# A minibinder against a Bacillota DNA-binding response regulator

Target sequence: MDKIGILIVDDHAVLRTGLRLLLDSQKDMEIIGETGSGMEALGMAADLKPRVILLDLSLDDINGLEILSELKAIDPYIKVLVLTMHDDEGYLHKVLEGGGDGYILKKAADIELITAIRAVNRDEIFLDPSLTRAVLRSIYNSNNRDAQEHSGDEDILSNREKEVLKLVALGYTNKQIADQLVVSIKTIESHKARIREKLNMNYRSDLVKYAIQKGILSKEEEK

Starting binder, 64 residues: RRREEEKERALEELQREFEREKERILERERRFEGGDGDDDIDDALEDLGIAFFRRFFEIEEEFS

The two are predicted to dock like this:
Amino acid sequence: MDKIGILIVDDHAVLRTGLRLLLDSQKDMEIIGETGSGMEALGMAADLKPRVILLDLSLDDINGLEILSELKAIDPYIKVLVLTMHDDEGYLHKVLEGGGDGYILKKAADIELITAIRAVNRDEIFLDPSLTRAVLRSIYNSNNRDAQEHSGDEDILSNREKEVLKLVALGYTNKQIADQLVVSIKTIESHKARIREKLNMNYRSDLVKYAIQKGILSKEEEK
Amino acid sequence: RRREEEKERALEELQREFEREKERILERERRFEGGDGDDDIDDALEDLGIAFFRRFFEIEEEFS
Repeated sequence: MDKIGILIVDDHAVLRTGLRLLLDSQKDMEIIGETGSGMEALGMAADLKPRVILLDLSLDDINGLEILSELKAIDPYIKVLVLTMHDDEGYLHKVLEGGGDGYILKKAADIELITAIRAVNRDEIFLDPSLTRAVLRSIYNSNNRDAQEHSGDEDILSNREKEVLKLVALGYTNKQIADQLVVSIKTIESHKARIREKLNMNYRSDLVKYAIQKGILSKEEEK
Repeated sequence: RRREEEKERALEELQREFEREKERILERERRFEGGDGDDDIDDALEDLGIAFFRRFFEIEEEFS
């Protein structure tokens, strides 16, 4: 069984102990390296080729946002999940612009970390649901009125794929989508894979923009 | 300075406490049971990690 290879980048050694405790309990995950140095993380990512990097933005030696873009540049298959002490919207925006694949609070790691790692491993973007709504509102307000400009072009996505895309864009997890659509989680995973393939899009922000542009999302569903 | 040193000391003690508990959990598996104990060990490790995070952030708040 292939395990999700994880590199931990956090200069707080005691917190890394907690991360190990949580992740060691998961049969589908393996910590393949850890470091407290952002500069060392670049070399380790290149050497170890982890599937998921847990990145703290508050590193002593270098700005974590700068490291984020460099880590993504090593190999697009590497997913960067940001763990931070800060719930600042400004950091979230910069993480997404830098190509980050997820953003969760360290305080919420006991609840969200395992789900987030599995999500980014499946090429999904993971955000706390409340932060997801803020991002959707920001994108919708700053972009034009694409919802009024749908074209009658050929449907690339099936009706079921459109339903899945809508819920993904709203920040629902695979389990929540599966429960709502009364299907298995594996069915949702298959739909997400097909959606990403059909649209040639790997980032949830791209999927959100597409959903708004095609009228799949409406104002009534933004919350 | 002095509060930061106290925080670091408390966090280091937390770390040692939980590493000892982790080792006790793992030693129980090696000595006591092969078989189906794997799921019980995973549950125990997960519970420990959750408890660690709760304690960690309680200490952070105390010294913030």

The site lay mostly on target helices. It comprised a largely nonpolar stretch (V14, L15, T17, G18, L19, L21, L22), a polar edge from D24 to K27, and H12, M85, K106, K107, A109, D110 and I114. The binder faced it with two helices joined by a loop.

All structures and outcomes here were computed, so they are plausible predictions that no measurement has verified.

## The second helix and its neighbors

The first step changed the binder by D39A and F56L, and the predicted result was impaired binding. Binder D39 had formed a salt bridge with target K27, while F56 had rested against target H12, V14 and L15. The variant could not be placed reliably, so losing the charge, the ring or both may have been responsible.

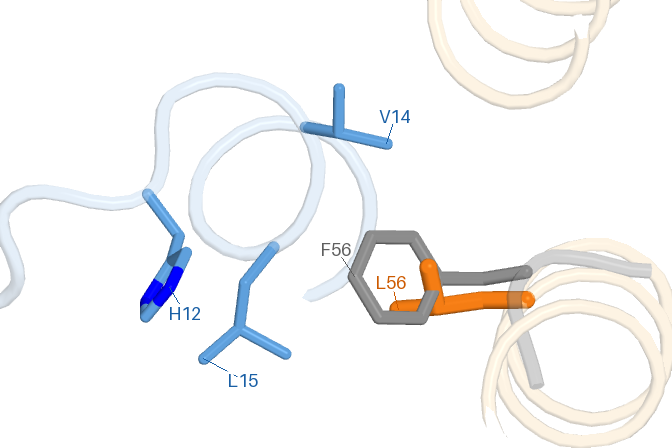
F56L beside target H12, V14 and L15, with the old side chain gray, the new one orange and target residues blue. The close-ups each come from a single predicted structure, whose polar contacts are dashed; the discussion ignores those that don't recur across predictions.

The predicted effect of D38P and F53Q, judged against the running best, was a large reduction in binding. Binder D38, in the loop, had no lasting contact, whereas F53 had sat among target L15, G18, L19, L22 and A109. No dependable structure emerged. A polar amide probably suited that greasy patch poorly, though proline could also have disturbed the loop.

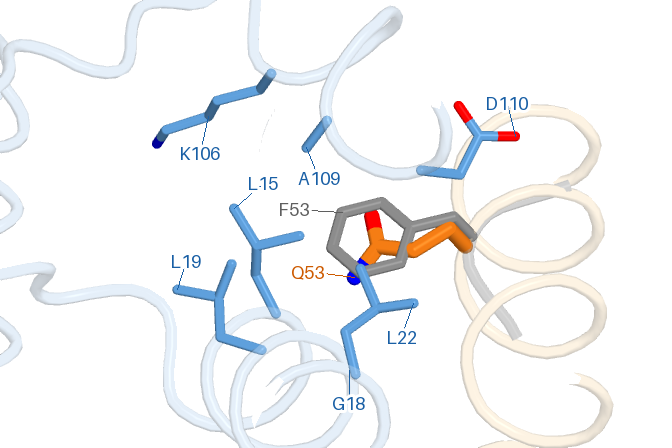
F53Q, laid onto the earlier design's pose, among target L15, G18, L19, L22, K106, A109 and D110.

In the modelled complex, the variant with L45F and F52M bound less favorably than the running best. Binder L45 had leaned on target S25, and F52 had covered target V14, T17, G18 and L21. Glycine leaves room for a flat ring, which flexible methionine may have filled less well. With the variant's position uncertain, added bulk at 45 could not be excluded as the cause.

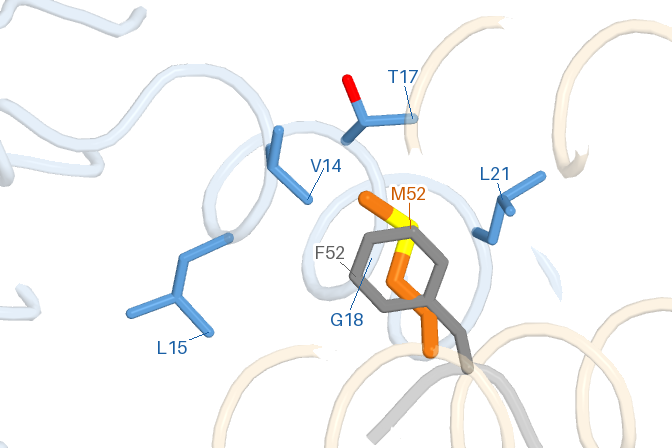
F52M beside target V14, L15, T17, G18 and L21.

With E46D and L48M, the target was expected to be held more weakly. Binder E46 had grazed target L22, S25 and Q26, and L48 had lain against target L21. Both changes were conservative, and without a trustworthy pose the contacts did not explain the loss.

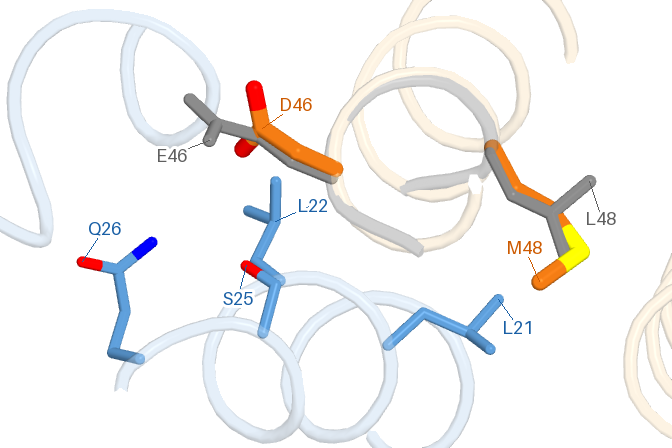
E46D and L48M near target L21, L22, S25 and Q26.

The binder was next changed by D38A and F53Y, for which the prediction was impaired binding. Tyrosine kept the ring of binder F53 but added a hydroxyl, perhaps unwelcome among the target's leucines. This remained an inference, since the loop also changed and the complex was poorly defined.

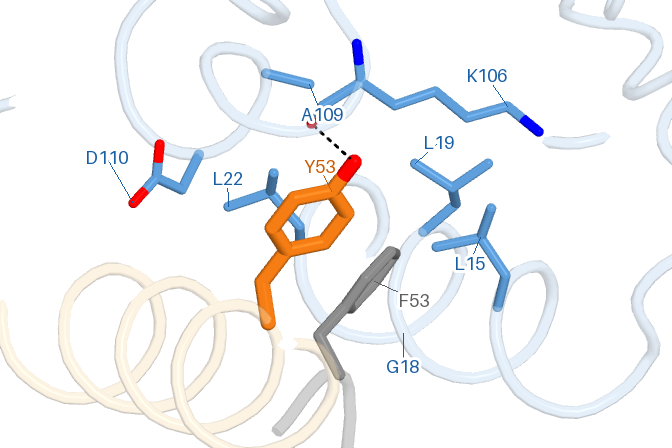
F53Y among target L15, G18, L19, L22, K106, A109 and D110.

For G49A with F57L, the computed effect was a large reduction in binding. Binder G49 had lain just within reach of target L21 and L22. F57 had met target M85, K106 and K107, whose long side chains offer hydrocarbon surface to a ring. Leucine may have fitted them poorly, but no reliable pose was available to show it.

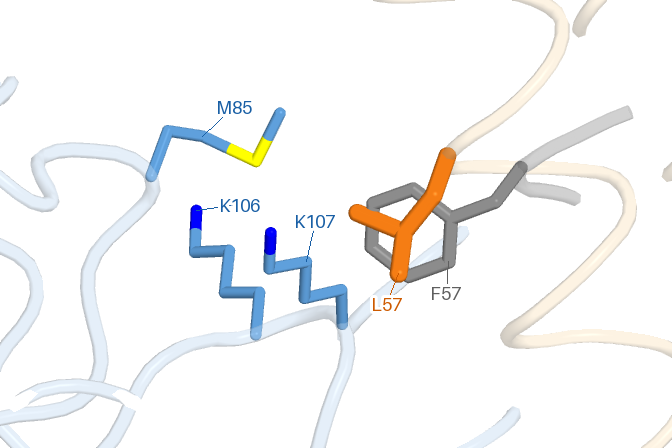
F57L beside target M85, K106 and K107.

The Q15N and L48Y variant was modelled as binding far less favorably than the running best. On the binder's first helix, Q15 had touched target V14 and hydrogen-bonded to T17. Asparagine might have fallen short of that partner, or tyrosine at 48 might have crowded target L21; the binding mode was too uncertain to tell.

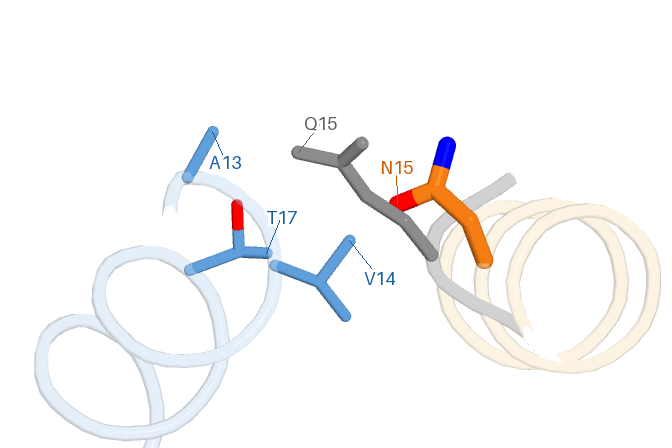
Q15N near target A13, V14 and T17.

With D38N and D39N, the target was predicted to be held about equally tightly. Binder position 38 still made no lasting contact, and N39 only brushed target K27. The salt bridge thus seemed dispensable, which cast more suspicion on F56L in the first step. Nothing had yet displaced the starting design.

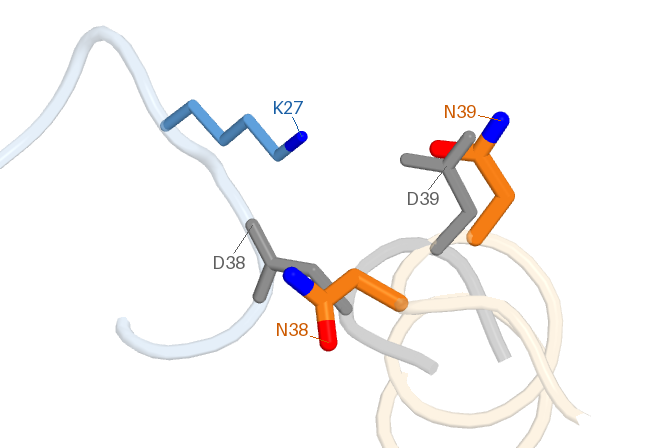
D39N and D38N near target K27.

## The patch between target L15 and D110

The binder was changed by I50K and F53L, and a large enhancement of binding was predicted. Binder I50 had touched target D110; K50 kept that contact and added target L22. L53 retained target G18, L19, L22 and A109, trading L15 for D110. Elsewhere, binder R54 reached D110 and F57 picked up target L15, while binder Q15 stopped packing on T17 and F56 left H12.

A smaller, still nonpolar residue at 53 may have let the helix settle, and lysine plausibly complemented the acidic D110. Neither change could be credited alone. Both were carried forward in the new running best.

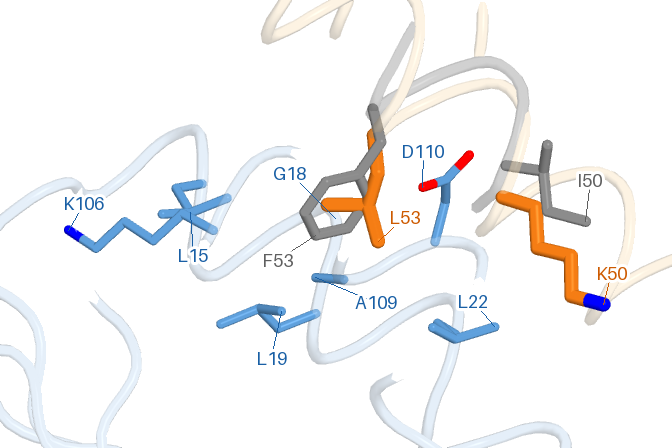
F53L and I50K with target L15, G18, L19, L22, K106, A109 and D110.

The predicted effect of L53Q and F57W was a large reduction in binding, and the variant found no convincing position. Glutamine again put a polar group into the nonpolar patch that binder L53 had occupied. Tryptophan may also have been too large for the space F57 had filled by target L15, M85, K106 and K107.

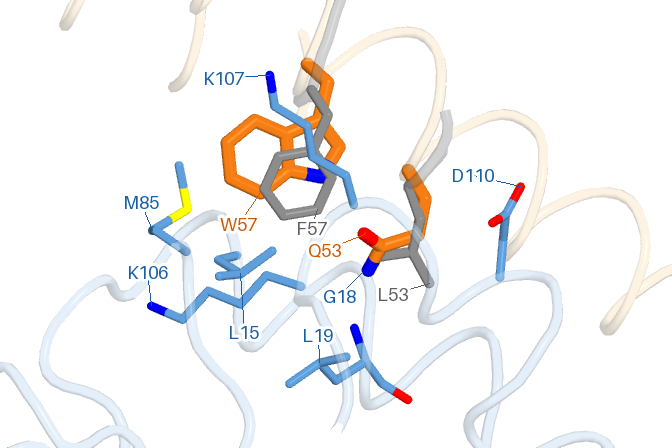
L53Q and F57W near target L15, G18, L19, M85, K106, K107 and D110.

## The flanks around target T17 and K27

In the model, the E19L and D42Y variant bound more favorably than the running best and replaced it. Binder E19 had made no stable contact, while the new leucine lightly touched target T17 and L21. Binder D42 had only skimmed target S25 and K27, but Y42 lay against both. Binder K50 lost target L22. Exchanging two acids for larger nonpolar surfaces probably covered more of the rim, although their shares were unresolved.

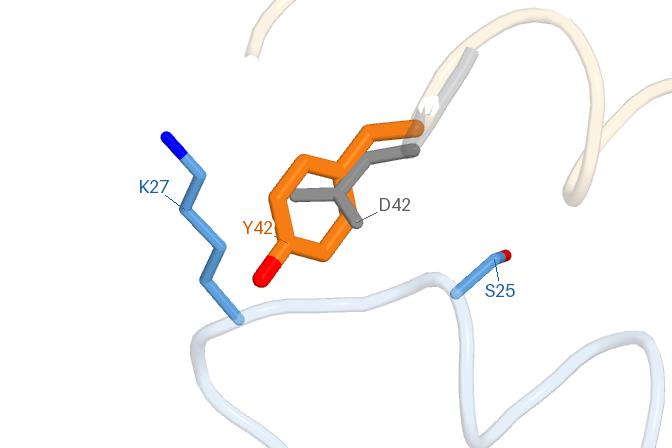
D42Y beside target S25 and K27.

With R1S and Q15R, the target was expected to be held more tightly, and both changes joined the running best. Binder position 1 had no lasting contact before or after. Binder R15 preserved the hydrogen bond to target T17 and packed against it, but gave up V14. A long hydrogen-bond donor seemed to suit this spot, though the contacts did not clearly explain the gain.

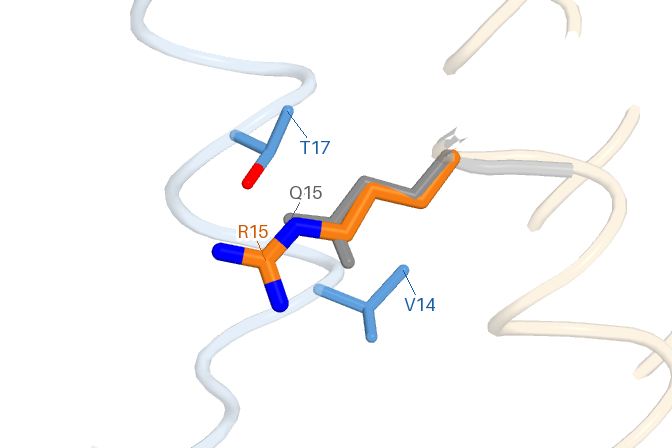
Q15R beside target V14 and T17.

## Around target L21, M85 and K27

The binder was changed by L48Y and F57G, with severely impaired binding as the predicted result. Binder Y48 packed on target L21, which L48 by then only grazed. G57, however, lost all the ring's contacts with target L15, M85, K106 and K107, and binder R54 lost its salt bridge to D110. Removing the ring was the likelier cause, and glycine also tends to loosen helices. Still, both variants containing Y48 had fared poorly.

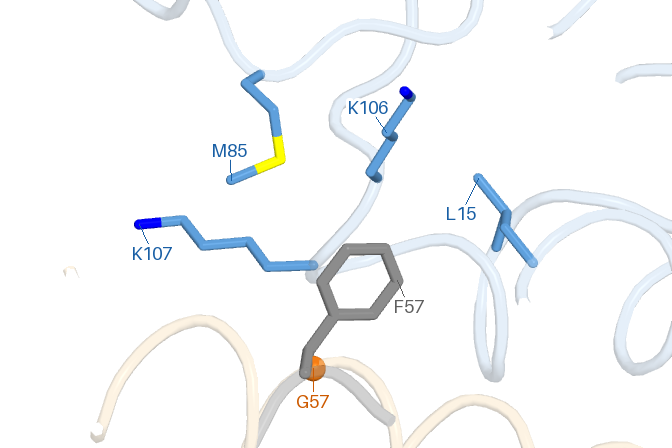
F57G beside target L15, M85, K106 and K107.

Judged against the running best, the computed effect of R9A and D38E was roughly neutral. Binder position 9 stayed out of steady contact, E38 just reached target K27, and binder R15 lost its hydrogen bond to T17. The changes were not kept.

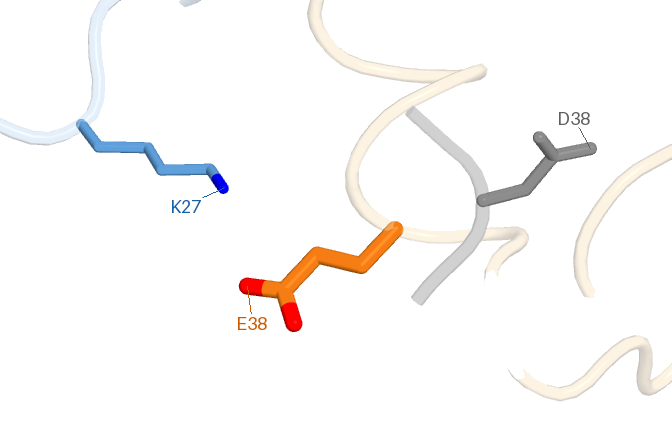
D38E near target K27.

The E12Q and G49A variant was predicted to bind about as favorably as the running best, which stayed in place. Binder position 12 skimmed target V14 in either form. A49 pressed on target L21 and L22, but binder L53 lost target L19 and R54 lost packing against D110, perhaps offsetting the added contact. This tolerance of alanine pointed toward F57L as the cause of the earlier loss with G49A.

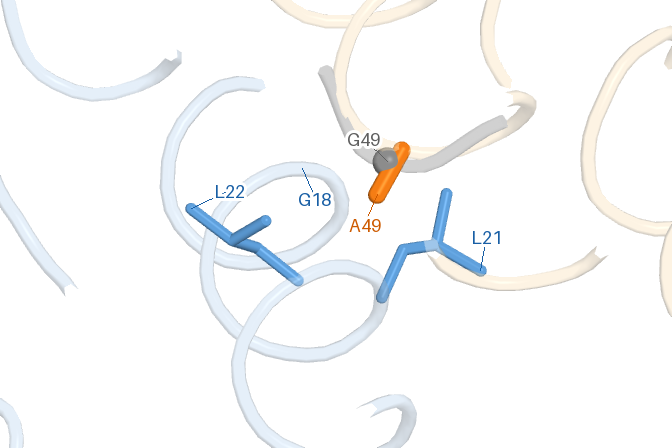
G49A beside target G18, L21 and L22.

## The resulting interface

The best design carried R1S, Q15R, E19L, D42Y, I50K and F53L. It had a confidently modelled interface and was predicted to bind far better than the start.

Its sequence: SRREEEKERALEELRREFLREKERILERERRFEGGDGDDDIYDALEDLGKAFLRRFFEIEEEFS

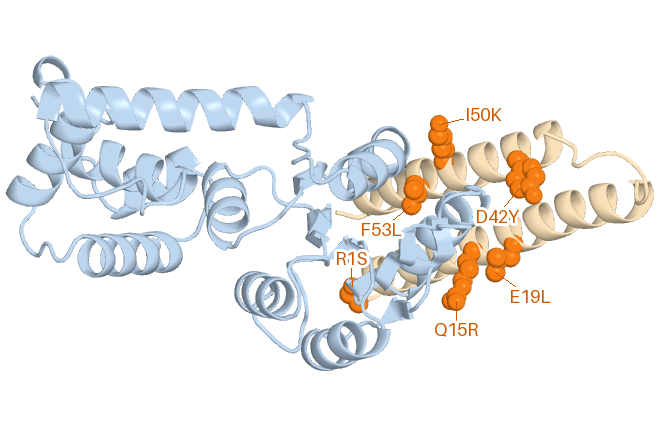
The whole final complex, with the target pale blue, the binder pale orange and side chains that differ from the start as orange spheres.

The predictions favored a nonpolar core on the binder's second helix: F52 over target G18 and L21, L53 against target L19, L22 and A109, F56 by target V14 and L15, and F57 against target M85, K106 and K107. Beside it, they favored positive K50 and R54 near target D110. The preferred rim had binder R15 and L19 at target T17, Y42 against K27, and E46 hydrogen-bonded to Q26. Binder positions 9, 12, 38, 39 and 49 tolerated some substitutions.

Changes were always paired, so individual preferences remain inferred. The predictions argued against glutamine or tyrosine at binder position 53, tyrosine at 48, and replacing the phenylalanines at 52, 56 and especially 57.